Scientist: The target is the iron donor protein CyaY from Alphaproteobacteria: MNNFKEAANKTLNQIFDMVEKNYEFLEVDFEDENLKIEKDEKVFIVSVHNPTSQIWLSSPISGAHHFELINNTNDWIGTRDKNLNLIKVLEMELGSLK

The starting antibody Fv, numbered sequentially along each chain, is: VH: QVQLQESGGGLVQPRGSLKLSCAASGFDFGDYDMNWVRQAPGKGLEWVARILEAKALGATYYADSVRDRFTISRDDSQSMLYLQMNNLKTEDTGIYYCVRKKFSSPVHYWGQGTTLTVSS VL: DIQLTQSPSSLAVSAGEKVTMNCKSSQNLLFSAKGRNYLAWYRQKPGQSPKLLIYWGSTRESGVPDRFTGSGSGTDFTLTISSVQAEDLAVYYCKQSLSPSTFGGGTKLEIK

In silico complex, binder last:
Amino acid sequence: MNNFKEAANKTLNQIFDMVEKNYEFLEVDFEDENLKIEKDEKVFIVSVHNPTSQIWLSSPISGAHHFELINNTNDWIGTRDKNLNLIKVLEMELGSLK
Amino acid sequence: QVQLQESGGGLVQPRGSLKLSCAASGFDFGDYDMNWVRQAPGKGLEWVARILEAKALGATYYADSVRDRFTISRDDSQSMLYLQMNNLKTEDTGIYYCVRKKFSSPVHYWGQGTTLTVSS
Amino acid sequence: DIQLTQSPSSLAVSAGEKVTMNCKSSQNLLFSAKGRNYLAWYRQKPGQSPKLLIYWGSTRESGVPDRFTGSGSGTDFTLTISSVQAEDLAVYYCKQSLSPSTFGGGTKLEIK
Repeated sequence: MNNFKEAANKTLNQIFDMVEKNYEFLEVDFEDENLKIEKDEKVFIVSVHNPTSQIWLSSPISGAHHFELINNTNDWIGTRDKNLNLIKVLEMELGSLK
Repeated sequence: QVQLQESGGGLVQPRGSLKLSCAASGFDFGDYDMNWVRQAPGKGLEWVARILEAKALGATYYADSVRDRFTISRDDSQSMLYLQMNNLKTEDTGIYYCVRKKFSSPVHYWGQGTTLTVSS
Repeated sequence: DIQLTQSPSSLAVSAGEKVTMNCKSSQNLLFSAKGRNYLAWYRQKPGQSPKLLIYWGSTRESGVPDRFTGSGSGTDFTLTISSVQAEDLAVYYCKQSLSPSTFGGGTKLEIK
């Protein structure tokens, strides 16, 4: 898993499927390397940022996060806080909207 | 009733700067993503920049050809979209369109365009 | 970036004839989780802004005549005009929206 674009695409597809299967009360859609997850007034954007080879999260709960792929893994870890994992942050925050 | 009116185009020398504006009316401006798309004389269309709706915190995206030279911004209280263009090159010459887009919707509204000419 | 290659670059036909034009993408435009092709077709008449004809590969925009048909999937897409009319004089562009939007170079349609 050395190709950023391939890994990012796989991850966005994984998040899309997770939301549709486990969070049916949320709306999810995709366009222009952006995944939009929303409920009422709350909008999450998960986007591919090609210039930095990162996935960016805009969260109405926790704000902006930048994630980088850990070499030879499928883990996306916060660039500003190495304890943050993209999938775990989403699961925590989307779960809180139930 | 939807209207998008671009302005601020003109003739500029290479390495110059210019700011384009797009006045929007007839809709709730903050609810929409906004884009700039350009078309060089006799050429095809090229997407330039995008700024997302207010709820998405106004995230911005740029084509590689303009990154670090152009800045898209919006003023939702005045329903205005802007494009600040610095270090202009002759290949930036063209018609610049303001384009309203709802996320993942087929509906687009295009302005009439404003012309930028970058020439000595 | 995703590159879109349109062919032919131009063509001229008589009114009533069938026209086919192609758009080839450097990358697969199908978002697998959604099963959607992120490919649209636009028509730009002389002196006008582009107008949407087809989205998601094959869905016709409201108000677009049924003589316009979009087909294909993945990397290869086709716009067909079953019986060309004089008002179809335009340049036709494909556009992808899987990654930040890019346009094809266009196909110019002229009516003899």

Colleague: All structures and binding outcomes here are computed predictions, not measurements.

Scientist: Take K102Y/F103W on the heavy chain, HC. HC K102 has no steady contact, while HC F103 rests against target D29, F30, E31, N34 and K36. Does this variant hold on as well as before?

Colleague: No, it is predicted to hold less well, so the start remains the incumbent. The tyrosine finds no steady partner, and the tryptophan trades target E31 for L35 and I45. The larger ring may fit these strands poorly, though either change could be responsible.

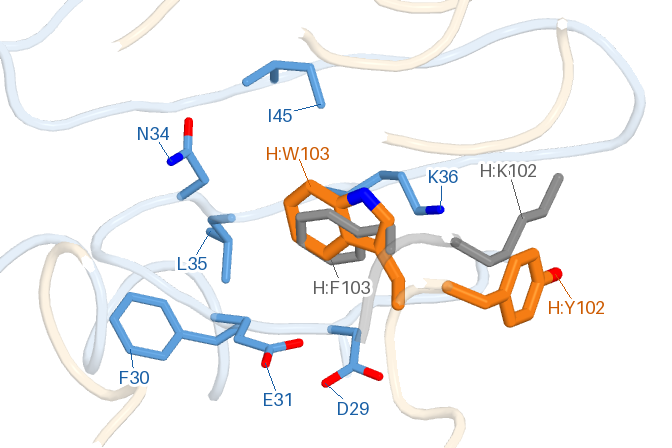
HC K102Y/F103W with target E31, L35 and I45, showing old side chains in gray, new in orange and target residues in blue. Only one of the repeated predictions is pictured each time, with dashes for its possible hydrogen bonds; the text counts only contacts that most of the models share.

Scientist: HC E53 forms a salt bridge with target K36, and S101 of the light chain, LC, hydrogen-bonds to target D32. Does HC E53D/LC S101H reduce affinity?

Colleague: No, predicted affinity seems steady, and the incumbent stays. Histidine still bonds to target D32. The shorter aspartate loses the bridge, which may therefore be dispensable.

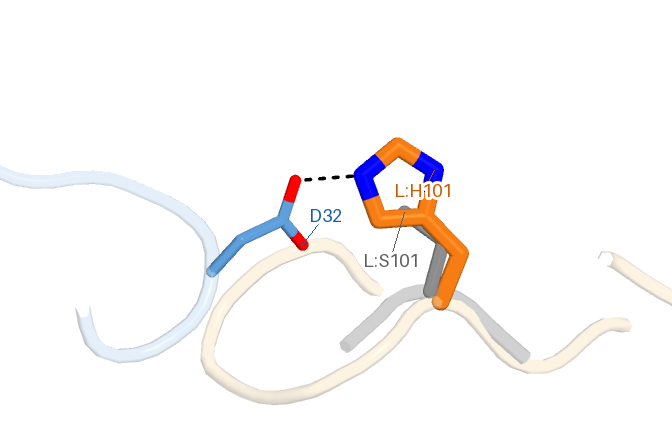
LC S101H beside target D32.

Scientist: LC Y38 bonds to the backbone of target F30 and lies against F30 and E31, while LC S99 touches target E33. How would you rate LC Y38V/S99I for affinity?

Colleague: Negative, by the prediction, so it is dropped. Isoleucine keeps the contact with target E33, but valine hardly reaches F30. Losing the tyrosine's ring and hydroxyl is the likelier cause.

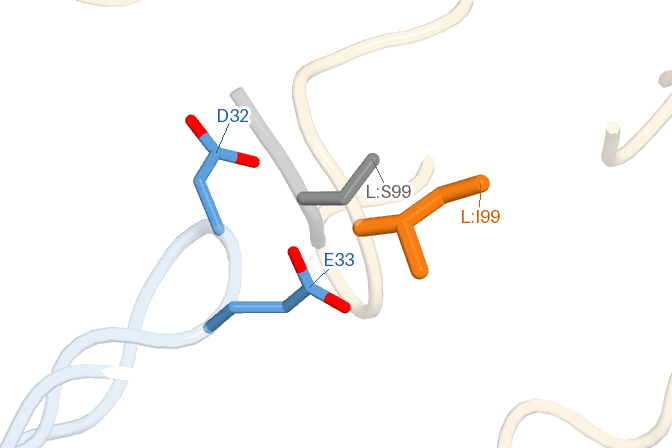
LC S99I with target D32 and E33.

Scientist: LC S101 bonds to target D32 through both backbone and side chain. Does LC S101T hold on as well?

Colleague: Yes, about as well in the model, so serine stays. Threonine also carries a hydroxyl and keeps both bonds, which probably explains the tie.

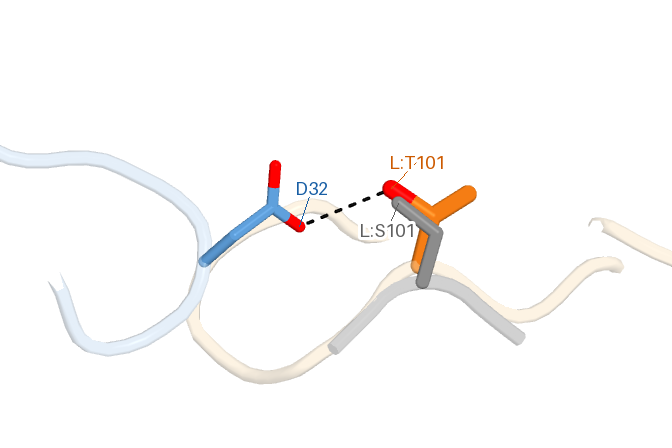
LC S101T next to target D32.

Scientist: LC F31 sits against target N13, F16 and F30. LC A33 touches the first two, with a backbone bond to N13. Does LC F31L/A33I lower affinity?

Colleague: Yes, computed affinity falls, and neither change is kept. Leucine retains only target F30, while isoleucine reaches D17 but loses the backbone bond. Together they seem to loosen the hold on the target's helix.

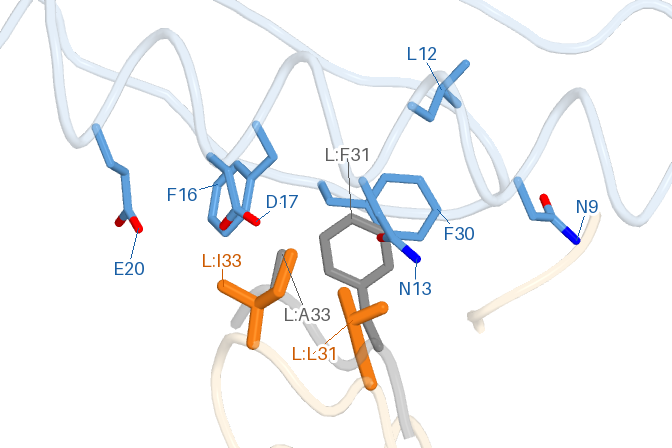
LC F31L/A33I with target N13, F16, D17 and F30.

Scientist: LC L98 leans on target F30 and pairs backbones with E33. Is LC L98R positive, negative or null for affinity?

Colleague: Most likely negative in the prediction, so the incumbent stands. Arginine bonds to target N13, but both old contacts vanish and the pose shifts, with LC F31 also leaving target F30. A charged side chain probably suits that aromatic patch poorly.

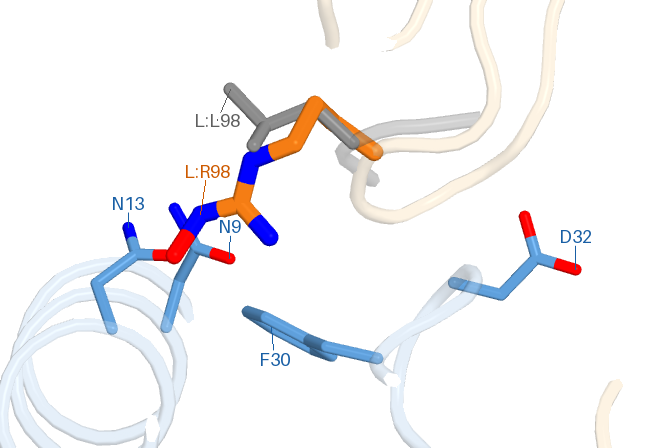
LC L98R near target N13 and F30, with the old binder overlaid on the new pose.

Scientist: HC F103 covers the target's strands around F30 and N34, and LC S32 bonds to target N13. Does HC F103I/LC S32L hold on as well?

Colleague: No, its predicted hold is far weaker, and it is discarded. The binder shifts, isoleucine meets only target D29, K36 and E38, and leucine has no steady partner. Weakening strand and helix contacts together may explain the size of the loss.

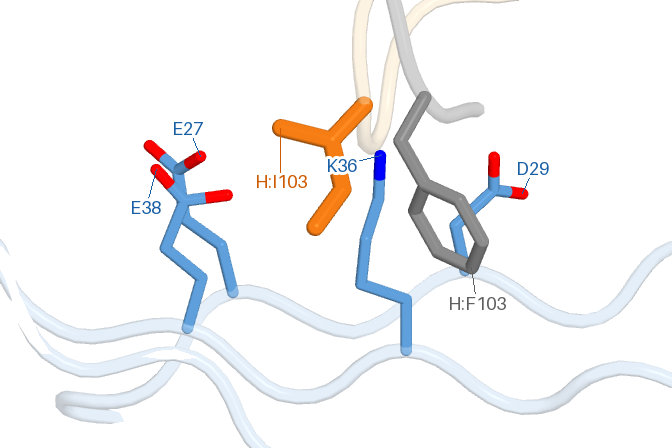
HC F103I near target D29, K36 and E38, with the old binder overlaid on the new pose.

Scientist: HC S104, in CDR-H3, touches target D29. Does HC S104G reduce affinity?

Colleague: No, predicted affinity rises, making this the incumbent. The glycine backbone bonds to target E31, LC K34 gains a salt bridge to target D29, and LC L98 adds a backbone bond to target D32. Removing the side chain may let the loop settle closer.

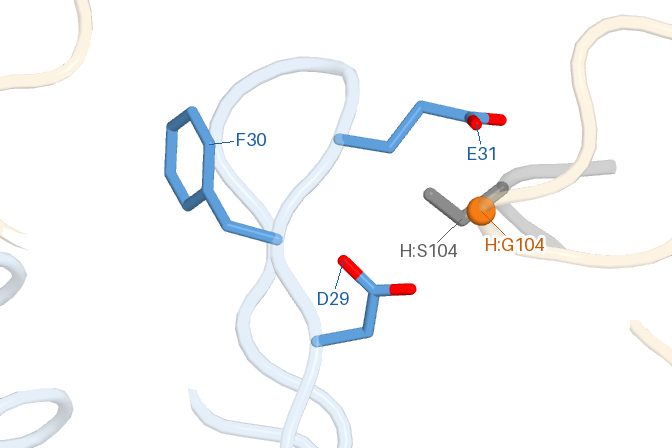
HC S104G with target D29, F30 and E31.

Scientist: HC K55 now bridges to target E38 and touches E41 and V43, while HC F103 keeps its original partners. How does HC K55P/F103L rate for affinity?

Colleague: Negative, as modelled, so it is set aside. Proline keeps only target V43, whereas leucine reaches all the phenylalanine's partners. The cost could lie in the lost charge, a stiffer loop or the missing aromatic ring.

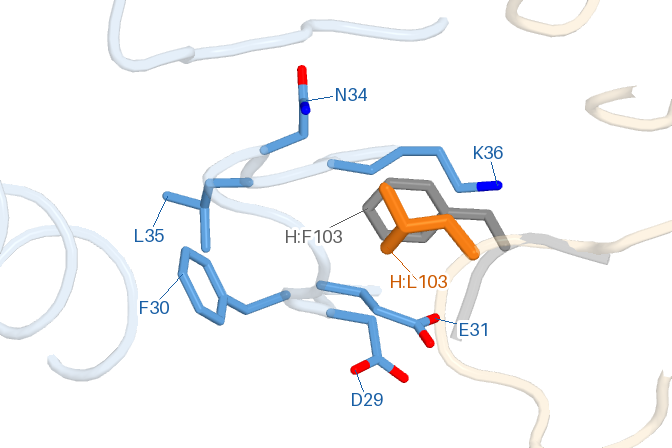
HC F103L among target D29, F30, E31, N34 and K36.

Scientist: Does HC F103I/LC L98K hold on as well? It replaces that same ring, plus the leucine that touches target F30 and pairs backbones with D32 and E33.

Colleague: No, it is expected to hold far less well, and the incumbent remains. The pose moves, isoleucine keeps only target D29 and K36, and lysine merely grazes D32. Both positions abandon target F30, which probably matters.

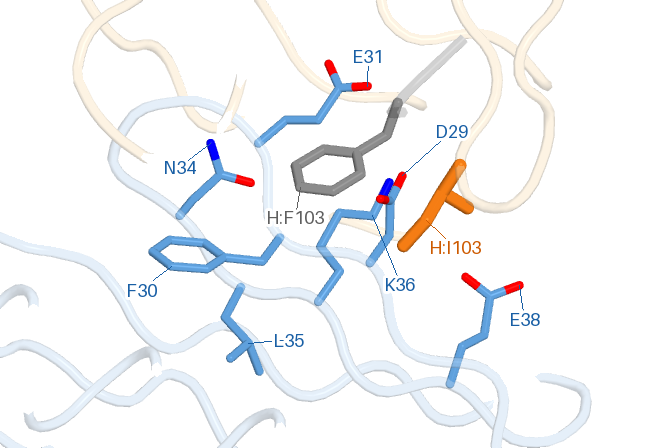
HC F103I with target D29, F30 and K36.

Scientist: LC A33 contacts target N13 and F16, and LC S99 rests on target E33. Does LC A33G/S99G cost affinity?

Colleague: No, computed affinity increases, and this becomes the incumbent. Both glycines only skim the target, and backbone bonds to its N13 and D32 are lost, so the contacts don't explain the gain.

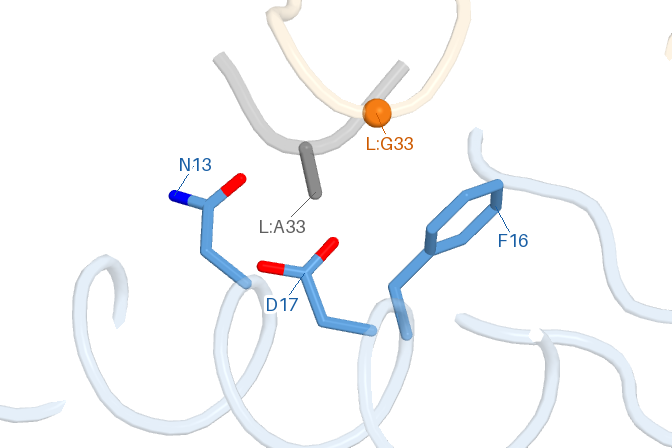
LC A33G near target N13, F16 and D17.

Scientist: HC L52 touches target I45, and LC L98 still meets target F30 and E33. Rate HC L52M/LC L98Y for affinity.

Colleague: Positive, by the prediction, so both carry forward. Methionine stays on target I45. Tyrosine keeps the leucine's contacts, bonds to target N9 and regains the backbone bond to D32, while LC G33 bonds to target N13. A ring with a polar tip plausibly suits this spot between strand and helix, but neither change is isolated.

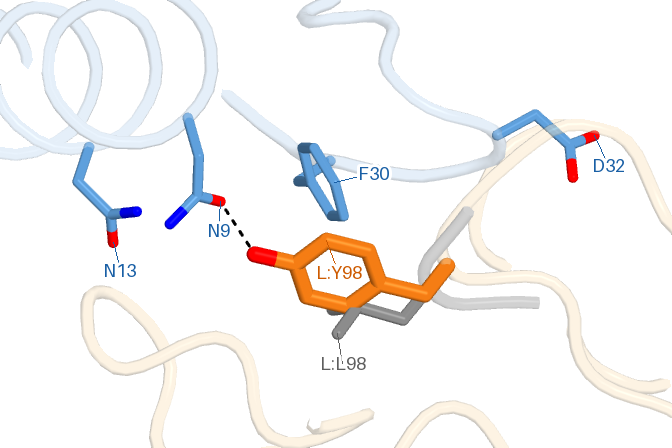
LC L98Y with target N9, N13, F30 and D32.

Scientist: HC A56 lies against target I45, and LC S97 pairs backbones with target D32. Does HC A56S/LC S97T hold on as well?

Colleague: Yes, about equally in the model, so the incumbent stays. Threonine keeps the backbone bond and adds contact with target E31, while serine only brushes I45. These small effects may cancel.

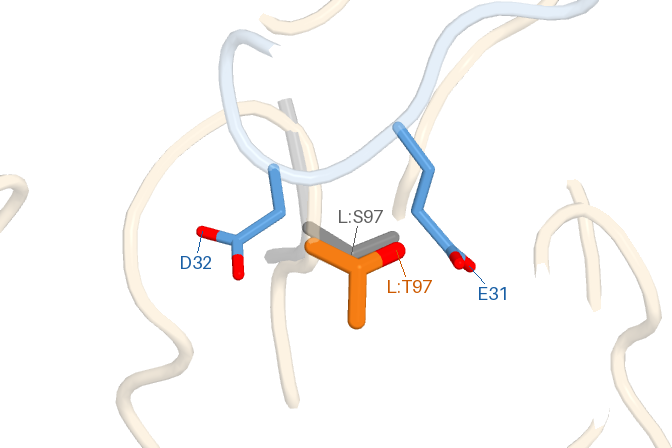
LC S97T beside target E31 and D32.

Scientist: HC Y32 has no lasting contact, and LC S32 bonds to target N13. Does HC Y32F/LC S32E reduce affinity?

Colleague: No, predicted affinity seems level, and neither is adopted. Phenylalanine also lacks a partner. Glutamate scarcely reaches target N13, suggesting that the serine's bond is expendable here.

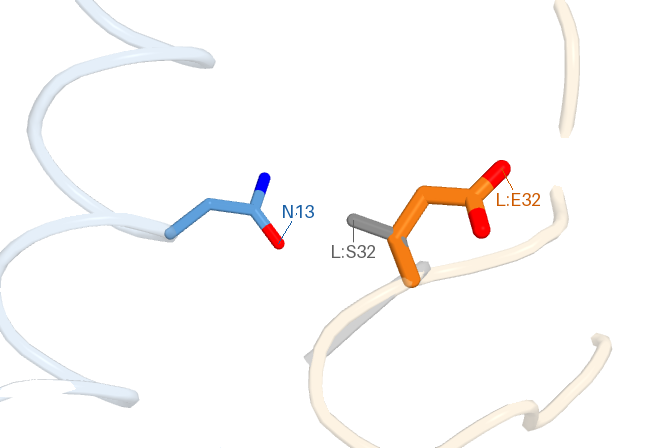
LC S32E near target N13.

Scientist: How does LC L30Y/S32E rate for affinity? It replaces that same serine, plus a leucine without steady target contact.

Colleague: Most likely null, as computed, leaving the incumbent in place. Tyrosine gains no partner, and glutamate again only grazes target N13. LC R36 loses its bridge to target D29, apparently at little cost.

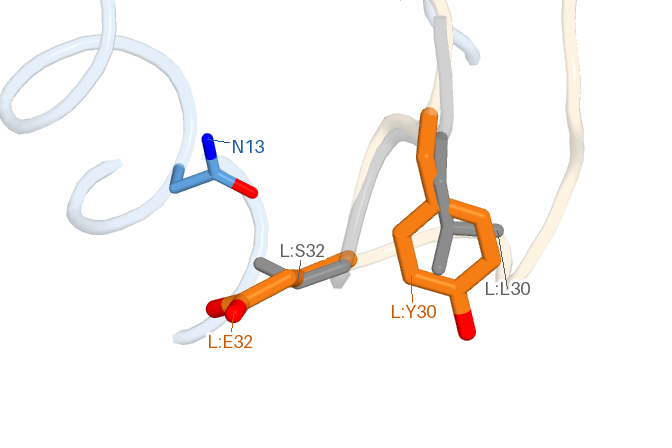
LC L30Y/S32E with target N13.

Scientist: HC S105 just brushes target E31, as LC G99 does target D32 and E33. Does HC S105N/LC G99S hold on as well?

Colleague: Yes, the predicted hold is similar, so neither is kept. Asparagine stays marginal, and the restored serine touches target E33 again. This hints that LC A33G mattered more in the earlier glycine pair, though the background differs.

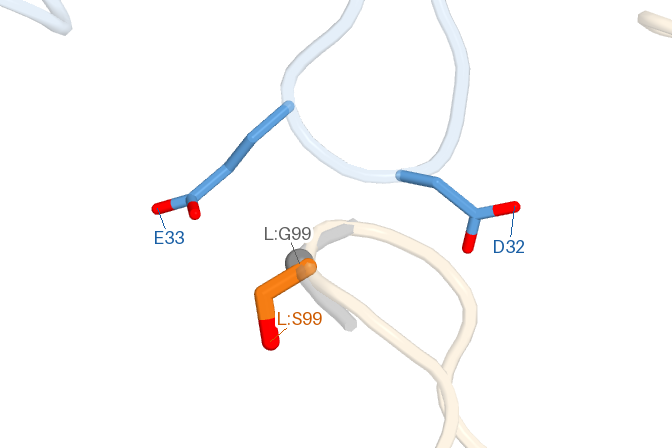
LC G99S beside target D32 and E33.

Scientist: Which design is best overall?

Colleague: The one with HC L52M/S104G and LC A33G/L98Y/S99G, predicted to bind far better than the start, with a confidently modelled interface: VH: QVQLQESGGGLVQPRGSLKLSCAASGFDFGDYDMNWVRQAPGKGLEWVARIMEAKALGATYYADSVRDRFTISRDDSQSMLYLQMNNLKTEDTGIYYCVRKKFGSPVHYWGQGTTLTVSS VL: DIQLTQSPSSLAVSAGEKVTMNCKSSQNLLFSGKGRNYLAWYRQKPGQSPKLLIYWGSTRESGVPDRFTGSGSGTDFTLTISSVQAEDLAVYYCKQSYGPSTFGGGTKLEIK

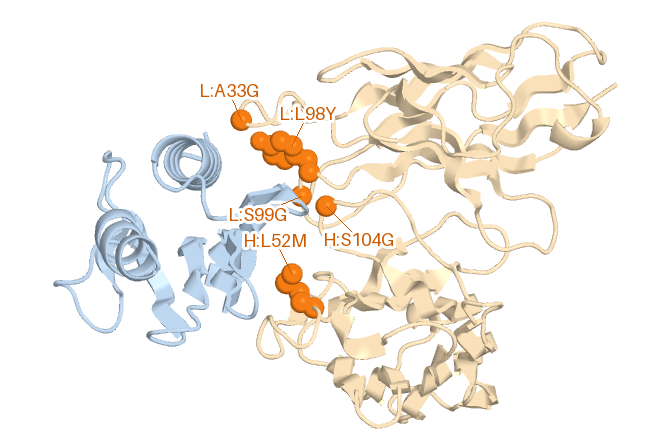
The whole final complex, with the target pale blue, the binder pale orange and side chains that differ from the start as orange spheres.

Scientist: What does this target want from a binder?

Colleague: The predictions favor aromatic side chains around target F30: phenylalanine at HC 103 and LC 31, and tyrosine at LC 38 and 98. The best model meets the target's acidic D29, E31 and D32 with basic HC R50, HC K101, LC K34 and LC R36, plus a hydrogen-bond donor at LC 101. Glycine is favored at HC 104 and probably LC 33, where the backbone does the bonding, and a hydrophobic HC 52 covers target I45.

The predictions argue against a positive charge at LC 98 and against shrinking LC F31 or Y38. Every variant replacing HC F103 also fares worse. Most of those changes come in pairs, however, so their individual costs remain uncertain.